# Designing a helical minibinder against a Vibrio DUF6988 protein

A histidine sits among valine and isoleucine side chains on one helix of our target, a DUF6988 family protein from Vibrio. Its ring offers a hydrogen-bonding partner in the middle of a largely nonpolar, helical site.

Target sequence: MTTIEKSFELSKDISKSLEGLTTSSDDKLLFPGLFHSLVIEHHRSIIVLCERQLYSSAASLIRPVFESYVKGLWFAEFAEESDFEKLRNDEFNKEFFKLVNALDKKIIMALKQQKNDIGLI

Starting binder, 63 residues: MLTEEQKEIIRLAEEYLATNDREILDELREKIKKLKEKNIHAARGVYFAFALDTSFEILREAQ

Predicted complex (target, then binder):
Amino acid sequence: MTTIEKSFELSKDISKSLEGLTTSSDDKLLFPGLFHSLVIEHHRSIIVLCERQLYSSAASLIRPVFESYVKGLWFAEFAEESDFEKLRNDEFNKEFFKLVNALDKKIIMALKQQKNDIGLI
Amino acid sequence: MLTEEQKEIIRLAEEYLATNDREILDELREKIKKLKEKNIHAARGVYFAFALDTSFEILREAQ
């Protein structure tokens, strides 16, 4: 088993310990959990695409992984009743850059560095 | 960005990958479980950081 394959198997193990999406009616638990499920799904898609040597396609999913994480965290920390209502109605339309700005300047700097390093298409 | 607790979990993951030591894996699982109980968003942050690091490593090597 290659180091890459071991890393992917470990990532699956870690994700199992984080499974536990509640059926709660509490939006502050439900929606961040749904976004985290997308983080996991997009990362697993990167794994599959890399195994098939479809590296450009895999690279295109890096942003979806990051966006899903940021949205999940933003809804956990900043979202209000109206934001959850908009999300339920497929009407949430806040610019991604604004979500990042609300969370942390350090996230913006990490994004700039990573984008330059891997040449995201 | 990452707390010391999150960094320790990442370090354990790296050590497990280097050694295949099952005791380190068990410690890793325990620490993730405890972090989840305290703050599930912090535990999700650990997964996110690990996922990005491994993805960037693979894509960088493919070039």

Every structure and outcome here comes from computation, and no binding has been measured.

That histidine is the target's His43. The binder's third helix lies across it and also reaches a hydrophobic patch around the target's Val65, Phe66 and Tyr69. The binder's first two helices meet the target's N-terminal helix, from Lys6 to Leu18. At each step, a script mutates the best design so far, called the parent, and the result is compared with it. Mutations are always in the binder.

## Step 1: Phe48→Met

Phe48, on the third helix, rests against the target's Val65, Phe66 and Tyr69. With methionine in its place, predicted affinity is lower.

Met48 keeps the target's Tyr69 but leaves Val65 and Phe66 for His36, Val39, Gly72 and Leu73. The binder's Tyr47 also loses its hydrogen bond to the target's His43. A flexible chain probably fills this patch less well than a flat ring, so Phe48 stays.

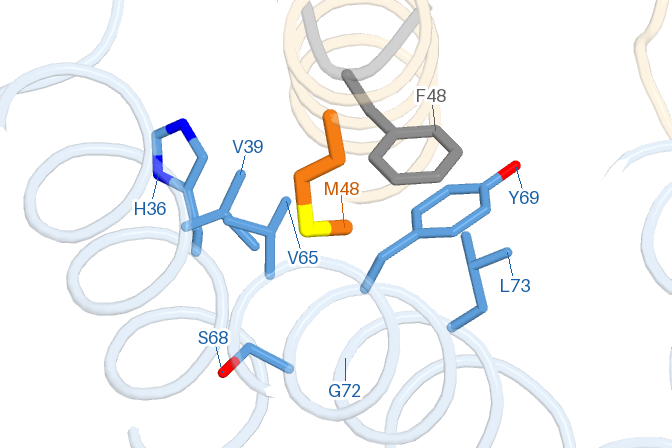
Phe48→Met near the target's His36, Val65 and Tyr69, with the old side chain gray, the new one orange and target residues blue. Here and below, any dashes link polar atoms that lie close in one sampled model; the discussion ignores those that don't recur across predictions.

## Step 2: Arg60→Lys

Arg60, late in the third helix, only grazes the target's Asp117 and Ile118. Lysine leaves predicted affinity essentially unchanged.

Lys60 finds no lasting partner. The charge is conserved and the old contact was marginal, so little seems to be at stake. The parent is retained.

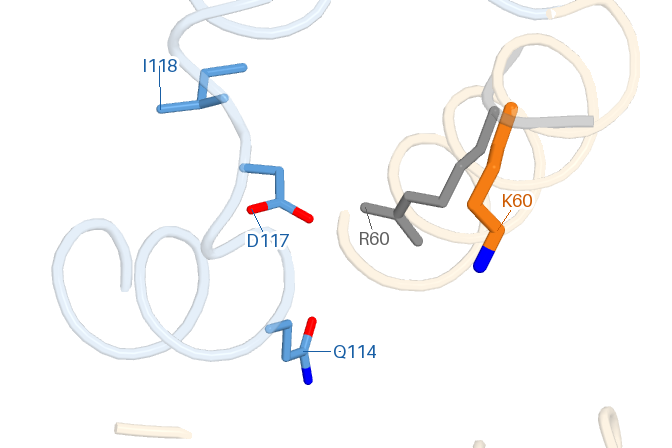
Arg60→Lys beside the target's Gln114, Asp117 and Ile118.

## Step 3: Met1→Val

At the binder's N-terminus, Met1 brushes the target's Lys106. The modelled interface deteriorates when it becomes valine.

Val1 actually sits more firmly against that lysine. The binder's Phe50 loses the target's Ser7, but it also did so in step 2 without penalty. The contacts do not explain this result, and Met1 remains.

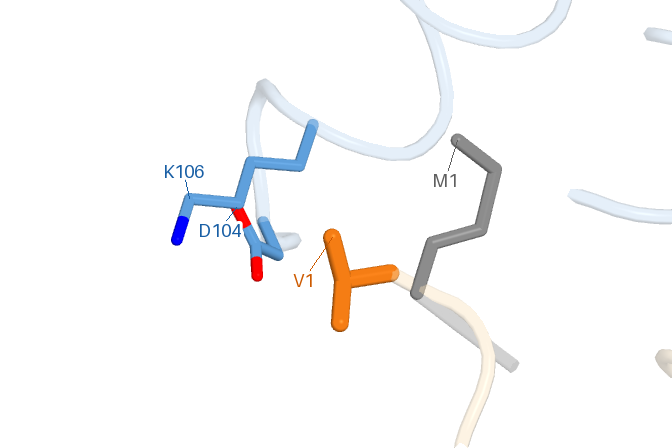
Val replacing Met1, with the target's Asp104 and Lys106.

## Step 4: Asn20→Gly

Asn20 lies in the loop after the first helix, just within reach of the target's Lys6. Removing its side chain makes no appreciable difference to predicted affinity.

Gly20 is similarly peripheral. Nearby, the binder's Leu25 takes over from Leu17 and Leu28 in covering the target's Leu10, which may balance out. The mutation is not kept.

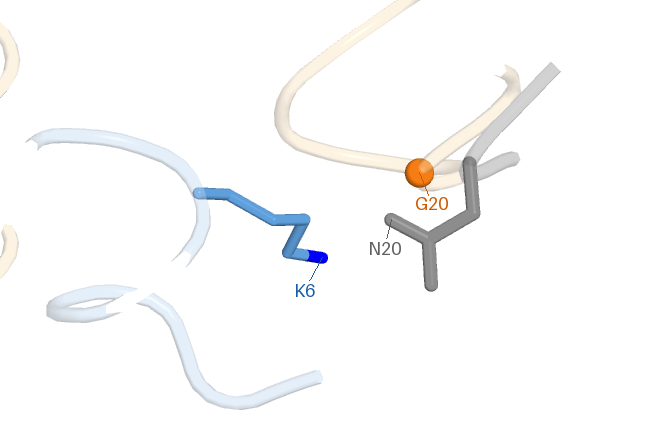
Asn20→Gly near the target's Lys6, with the old binder laid onto the new pose.

## Step 5: Ile58→Val and Ala62→Leu

Near the end of the third helix, Ile58 meets the target's Ile4, Phe8 and Cys50, while Ala62 touches the target's Tyr55. With one shortened and the other enlarged, the modelled interface holds steady.

Both new residues keep the same partners, and the binder's Ser55 gains a hydrogen bond to the target's His43. The pair appears tolerated, though opposing effects could cancel. Neither mutation is carried forward.

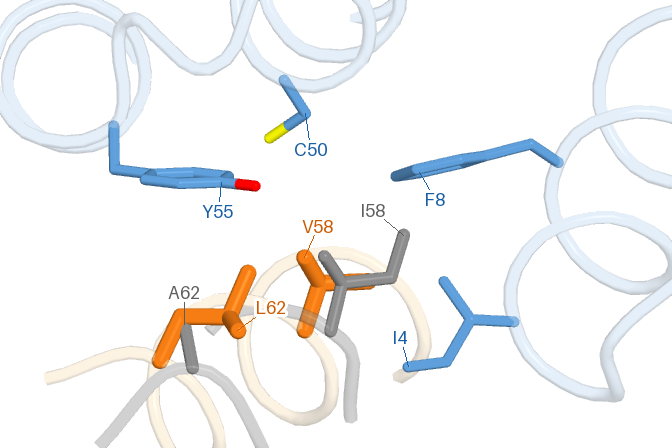
Ile58→Val and Ala62→Leu among the target's Ile4, Phe8, Cys50 and Tyr55.

## Step 6: Arg29→Lys

Arg29, on the second helix, forms a salt bridge with the target's Asp13. Predicted affinity is about the same with lysine.

The shorter Lys29 makes only glancing contact with the aspartate. The bridge may contribute little, as is common for ion pairs that compete with water. The parent is unchanged.

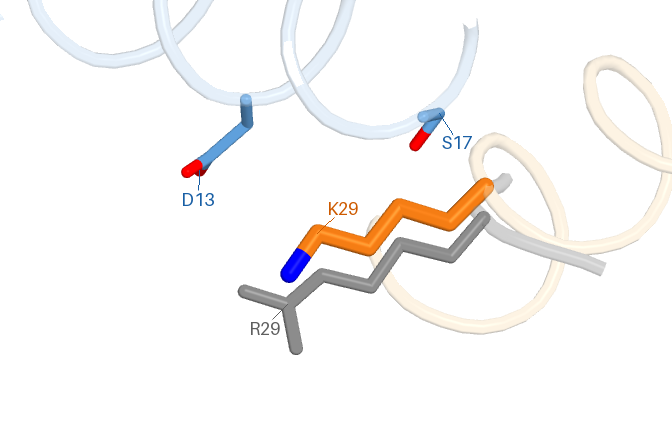
Arg29→Lys opposite the target's Asp13 and Ser17.

## Step 7: Lys36→Arg

Lys36, also on the second helix, hydrogen-bonds to the backbone of the target's Ser17 and leans on Leu18. Exchanging it for arginine neither raises nor lowers predicted affinity noticeably.

Arg36 reproduces both interactions, presumably because each residue carries a hydrogen-bond donor on a long aliphatic stem. Lys36 stays.

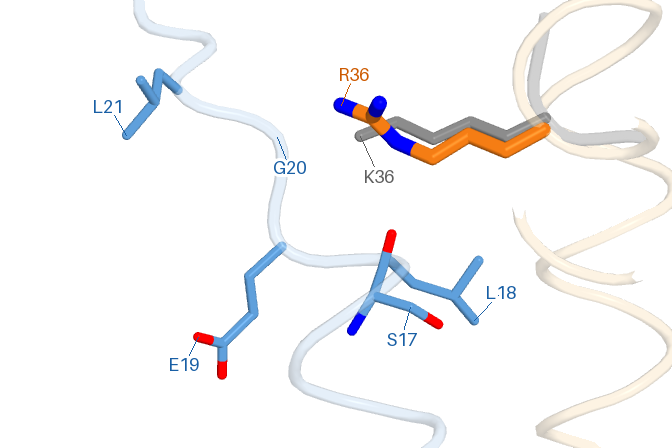
Lys36→Arg alongside the target's Ser17, Leu18 and Glu19.

## Step 8: Leu17→Val

Leu17, on the first helix, lies against the target's Lys6, Ser7 and Leu10, and its backbone hydrogen-bonds to that lysine. With valine here, the modelled interface improves.

Val17 keeps its packing with the target's Lys6 and Ser7 and adds Thr3, while giving up Leu10 and the hydrogen bond. A compact side chain may sit more comfortably against this end of the target's helix, although the contacts alone show no clear advantage. This design becomes the parent.

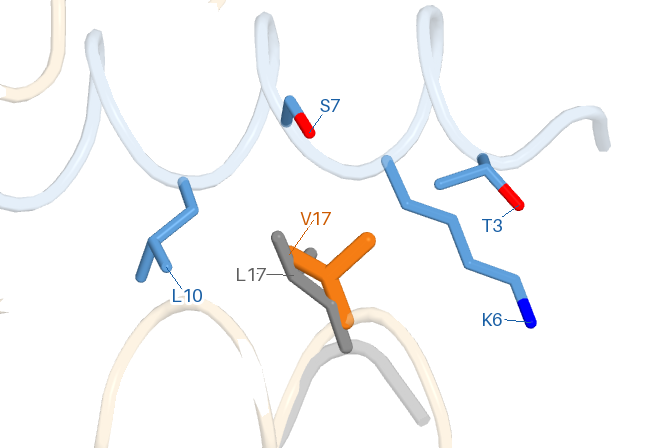
Leu17→Val against the target's Thr3, Lys6, Ser7 and Leu10.

## Step 9: Phe48→Met with Val17 in place

In the new parent, Phe48 still covers the target's Val65, Phe66 and Tyr69. Methionine in this background gives much lower predicted affinity.

Met48 again shifts toward the target's His36, Val39 and Leu73, and the bond between the binder's Tyr47 and the target's His43 again disappears. The repetition suggests that the ring both fills its patch and helps position its neighbour. Phe48 is retained.

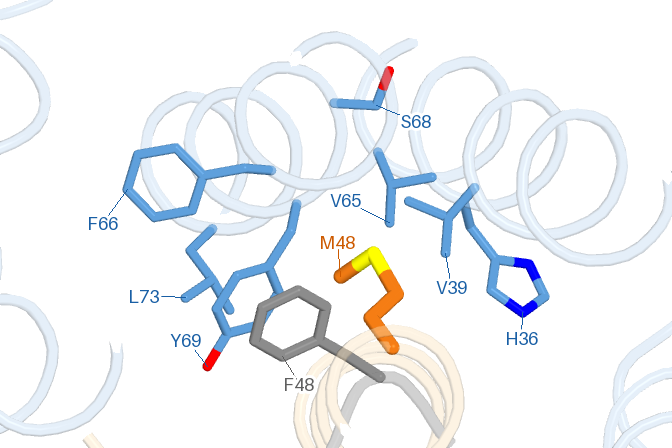
Phe48→Met amid the target's His36, Val39, Val65, Phe66 and Tyr69.

## Step 10: Leu59→Ile and Ala62→Leu

Leu59, on the third helix, nestles among the target's Tyr55, Ala59 and Ile62, and the binder's Ala62 touches the same tyrosine. Under these two mutations the modelled interface deteriorates.

Ile59 trades the target's Tyr55 for Ala58, and Leu62 adds the target's Ile4. The binder's Tyr47 loses its bond to the target's His43. Because Leu62 was tolerated in step 5, branching close to the backbone at position 59 is a plausible cause, but neither mutation is isolated. Both are dropped.

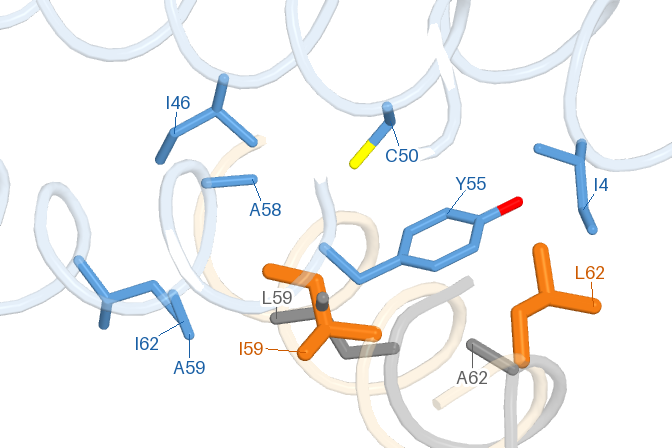
Leu59→Ile and Ala62→Leu near the target's Ile4, Tyr55, Ala58, Ala59 and Ile62.

## Step 11: Tyr47→Ser and Arg60→Ser

Tyr47, on the third helix, lies between two target helices, touching Ser11, Ile14, Ser15, His36, Val39 and Ile40 and hydrogen-bonding to His43. The binder's Arg60 has no stable partner. With serine at both positions, predicted affinity is far lower.

Ser47 manages only a hydrogen bond to the target's His36, and Ser60 remains unengaged. The binder's Phe48 slides away from the target's Val65 and Phe66. Emptying the tyrosine's groove is the likeliest explanation, though the mutations are not separated. The parent stands.

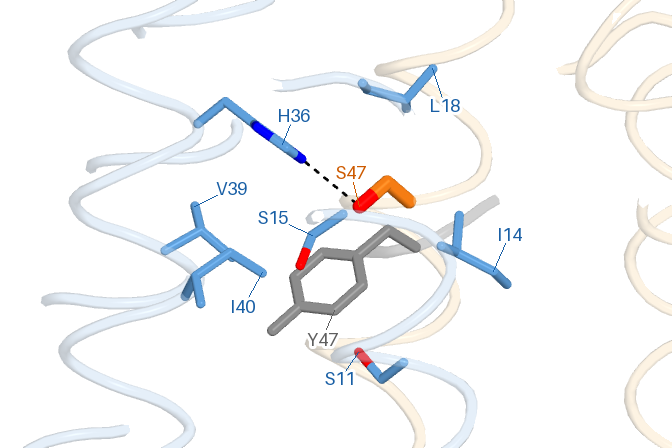
Tyr47→Ser, shown with the target's Ser11, Ile14, His36, Val39 and Ile40.

## Step 12: Leu28→Ala

From the second helix, Leu28 reaches the target's Leu10. Trimming it to alanine makes the modelled interface deteriorate sharply.

Ala28 no longer holds any target contact, and hydrogen bonds gained elsewhere do not compensate. The leucine probably helps bury the target's Leu10. Since that contact lapsed harmlessly in step 4, it may also support the binder's own helical packing. Leu28 stays.

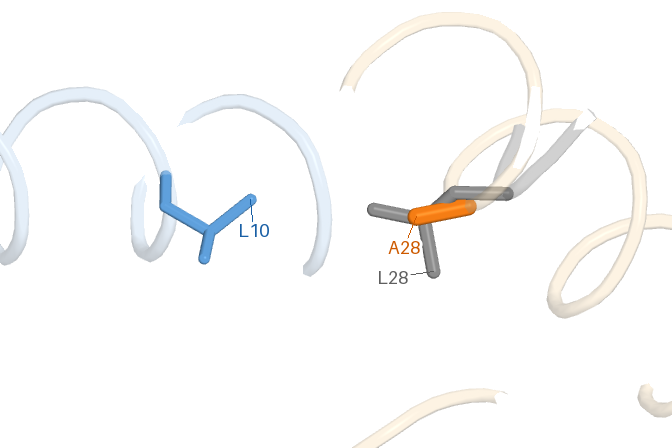
Leu28→Ala across from the target's Leu10.

## Step 13: Glu61→Tyr

Glu61, near the binder's C-terminus, makes fleeting contact with the target's Ile4. Predicted affinity is lower for the tyrosine variant.

Tyr61 settles on no target residue, and other contacts are unchanged, so they offer little explanation. Perhaps an exposed ring suits this position less than a helix-friendly glutamate. The mutation is discarded.

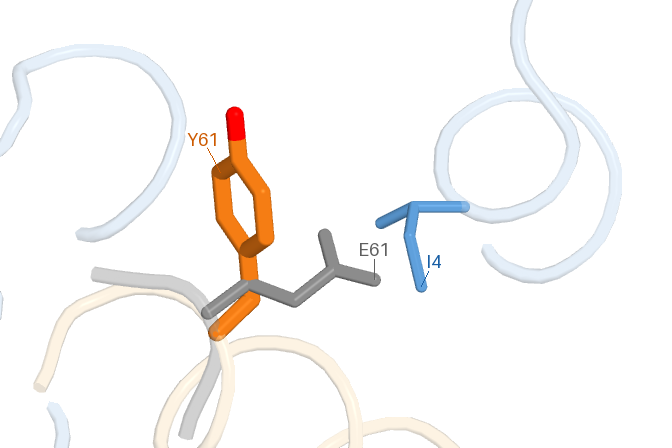
Glu61→Tyr close to the target's Ile4.

## Step 14: Glu57→Tyr

Glu57, one turn earlier on the same helix, has no persistent contact with the target. When it becomes tyrosine, the modelled interface deteriorates.

Tyr57 does reach the target's Ile4, so an added contact is no guarantee of improvement. The lost charge might matter, but the contacts leave the cause open. Glu57 remains.

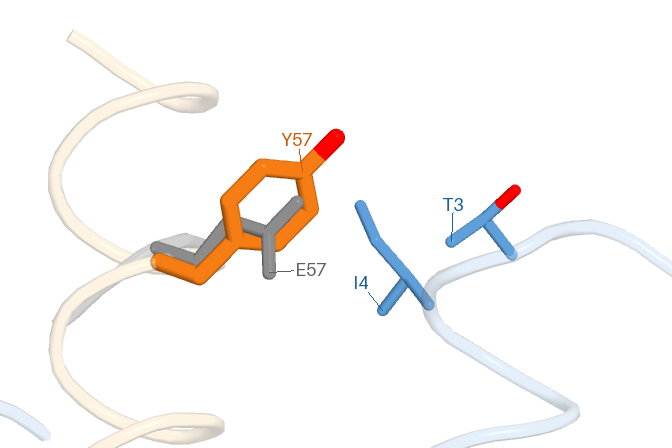
Glu57→Tyr by the target's Thr3 and Ile4.

## Step 15: Ser55→Phe

In this parent, Ser55 of the third helix hydrogen-bonds to the target's His43. Substituting phenylalanine lowers predicted affinity.

Phe55 gives up that bond and spreads over the target's Ile46, Cys50, Ala58, Ala59 and Ile62. Meanwhile, the binder's Leu59 loses the target's Tyr55, Ala59 and Ile62. The ring seems to displace a neighbour from a pocket that was already occupied. Ser55 is kept.

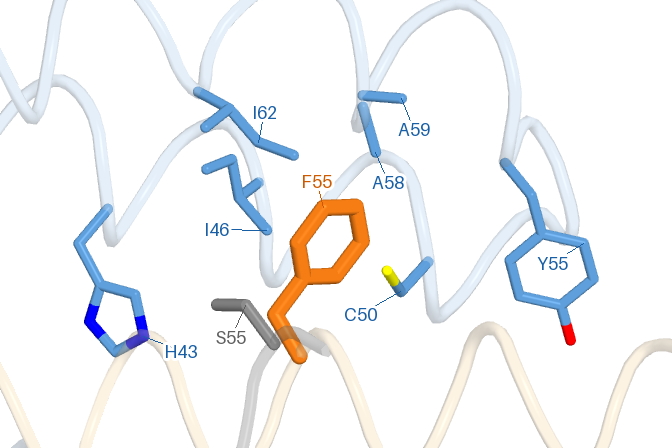
Ser55→Phe among the target's His43, Ile46, Cys50, Ala59 and Ile62.

## Step 16: Val17→Lys and Leu59→Val

Val17 sits against the target's Thr3, Lys6 and Ser7, while Leu59 occupies the pocket formed by the target's Tyr55, Ala59 and Ile62. Together, the mutations give much lower predicted affinity.

Lys17 hydrogen-bonds to the target's Ser7 and, through its backbone, to Lys6, but brings like charges close together. Val59 scarcely reaches its pocket. Repulsion, lost packing or both could be responsible, and neither mutation is adopted.

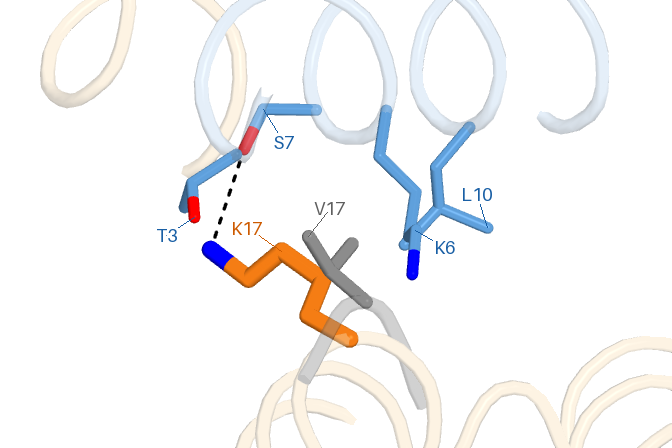
Val17→Lys next to the target's Thr3, Lys6, Ser7 and Leu10.

## Step 17: Phe48→Ala and Phe50→Tyr

These third-helix rings face different surfaces: Phe48 the target's Val65, Phe66 and Tyr69, and Phe50 its Ser7, Leu10 and Ser11. The modelled interface deteriorates severely with the double mutation.

The prediction yields no reliable placement of the binder, so new contacts cannot be assigned. Losing the ring at position 48 fits the methionine results, but the added hydroxyl at position 50 could contribute too. The parent is retained.

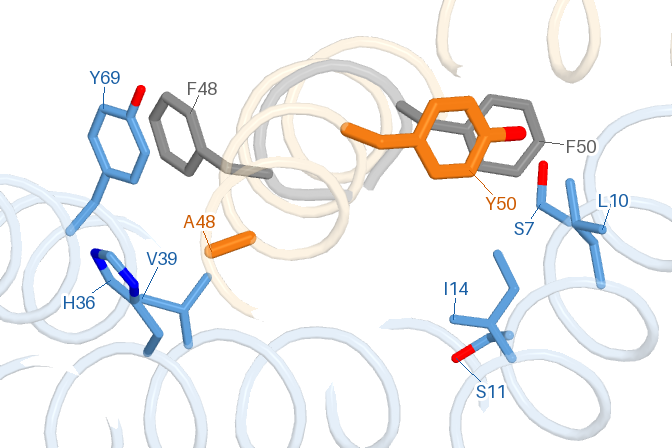
Phe48→Ala and Phe50→Tyr, drawn with the target's Ser7, Leu10, Ser11, His36 and Tyr69.

## Step 18: Ile58→Leu

Ile58 fits against the target's Ile4, Phe8 and Cys50. Its isomer leucine has lower predicted affinity.

Leu58 exchanges the target's Phe8 for Ile47. Valine kept the original partners in step 5 and, like isoleucine, branches at the β-carbon, so shape may matter more than size here. Ile58 stays.

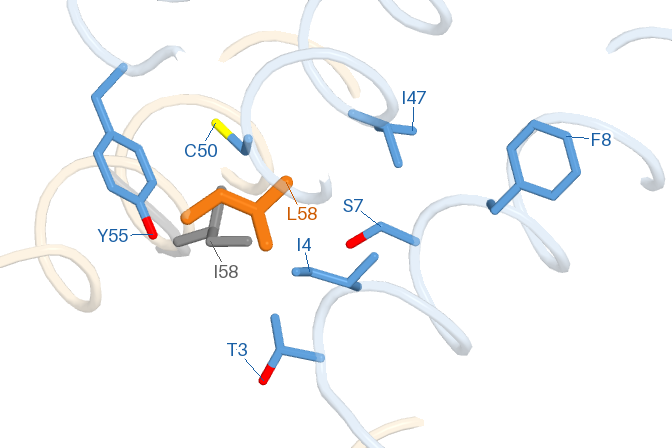
Ile58→Leu surrounded by the target's Ile4, Phe8, Ile47 and Cys50.

## Step 19: Phe50→Trp and Thr54→Asn

Phe50 lies on the target's Ser7, Leu10 and Ser11, and Thr54, a turn further along, touches the same Ser7. With both mutations, predicted affinity is higher.

Trp50 leaves the target's Ser7, keeps Leu10 and Ser11, and extends to Ile14 and His43. Asn54 hydrogen-bonds to the target's Ser7 and His43, linking two helices. A broader ring beside a well-placed amide plausibly suits this mixed surface, but the credit belongs to the pair. Both are carried forward.

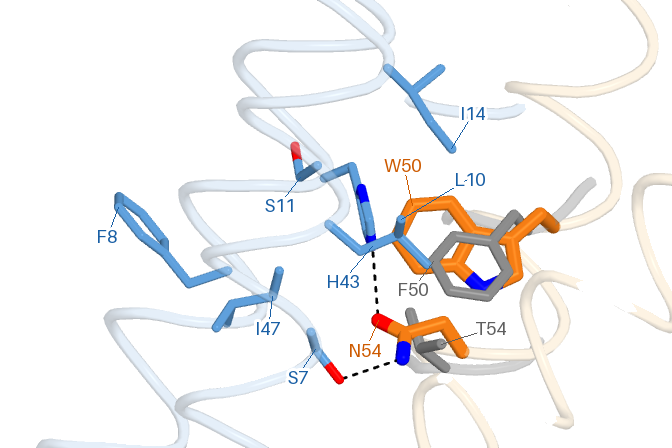
Phe50→Trp and Thr54→Asn facing the target's Ser7, Leu10, Ser11, Ile14 and His43.

## The resulting design

The best design combines Leu17→Val, Phe50→Trp and Thr54→Asn. Its predicted affinity is far higher than that of the starting binder, and its interface is modelled with confidence.

Final binder: MLTEEQKEIIRLAEEYVATNDREILDELREKIKKLKEKNIHAARGVYFAWALDNSFEILREAQ

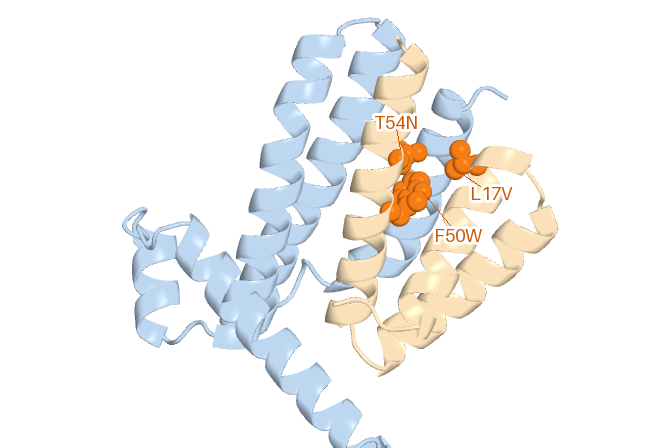
The whole final complex, with the target pale blue, the binder pale orange and side chains that differ from the start as orange spheres.

## What this target wants from a binder

The predictions favor an aromatic core on the binder's third helix. Tyr47 fills the groove by the target's Ile14, Val39 and Ile40 and hydrogen-bonds to Ser11 and His43. Phe48 covers the target's Val65, Phe66 and Tyr69. Trp50 and Asn54, favored as a pair, give the target's His43 both a ring to pack against and a polar partner.

Around that core, the models prefer closely fitted side chains: compact valine at binder position 17, leucine at 28, a small residue at 55, a β-branched one at 58 and, less certainly, leucine at 59. Arginine and lysine appear interchangeable at 29, 36 and 60.

The predictions argue against removing the central rings, shrinking Leu28, crowding Leu59 with a bulky neighbour, or replacing the peripheral Glu57 and Glu61 with tyrosine. They favor side chains that fit their own patch while leaving neighbouring interactions intact.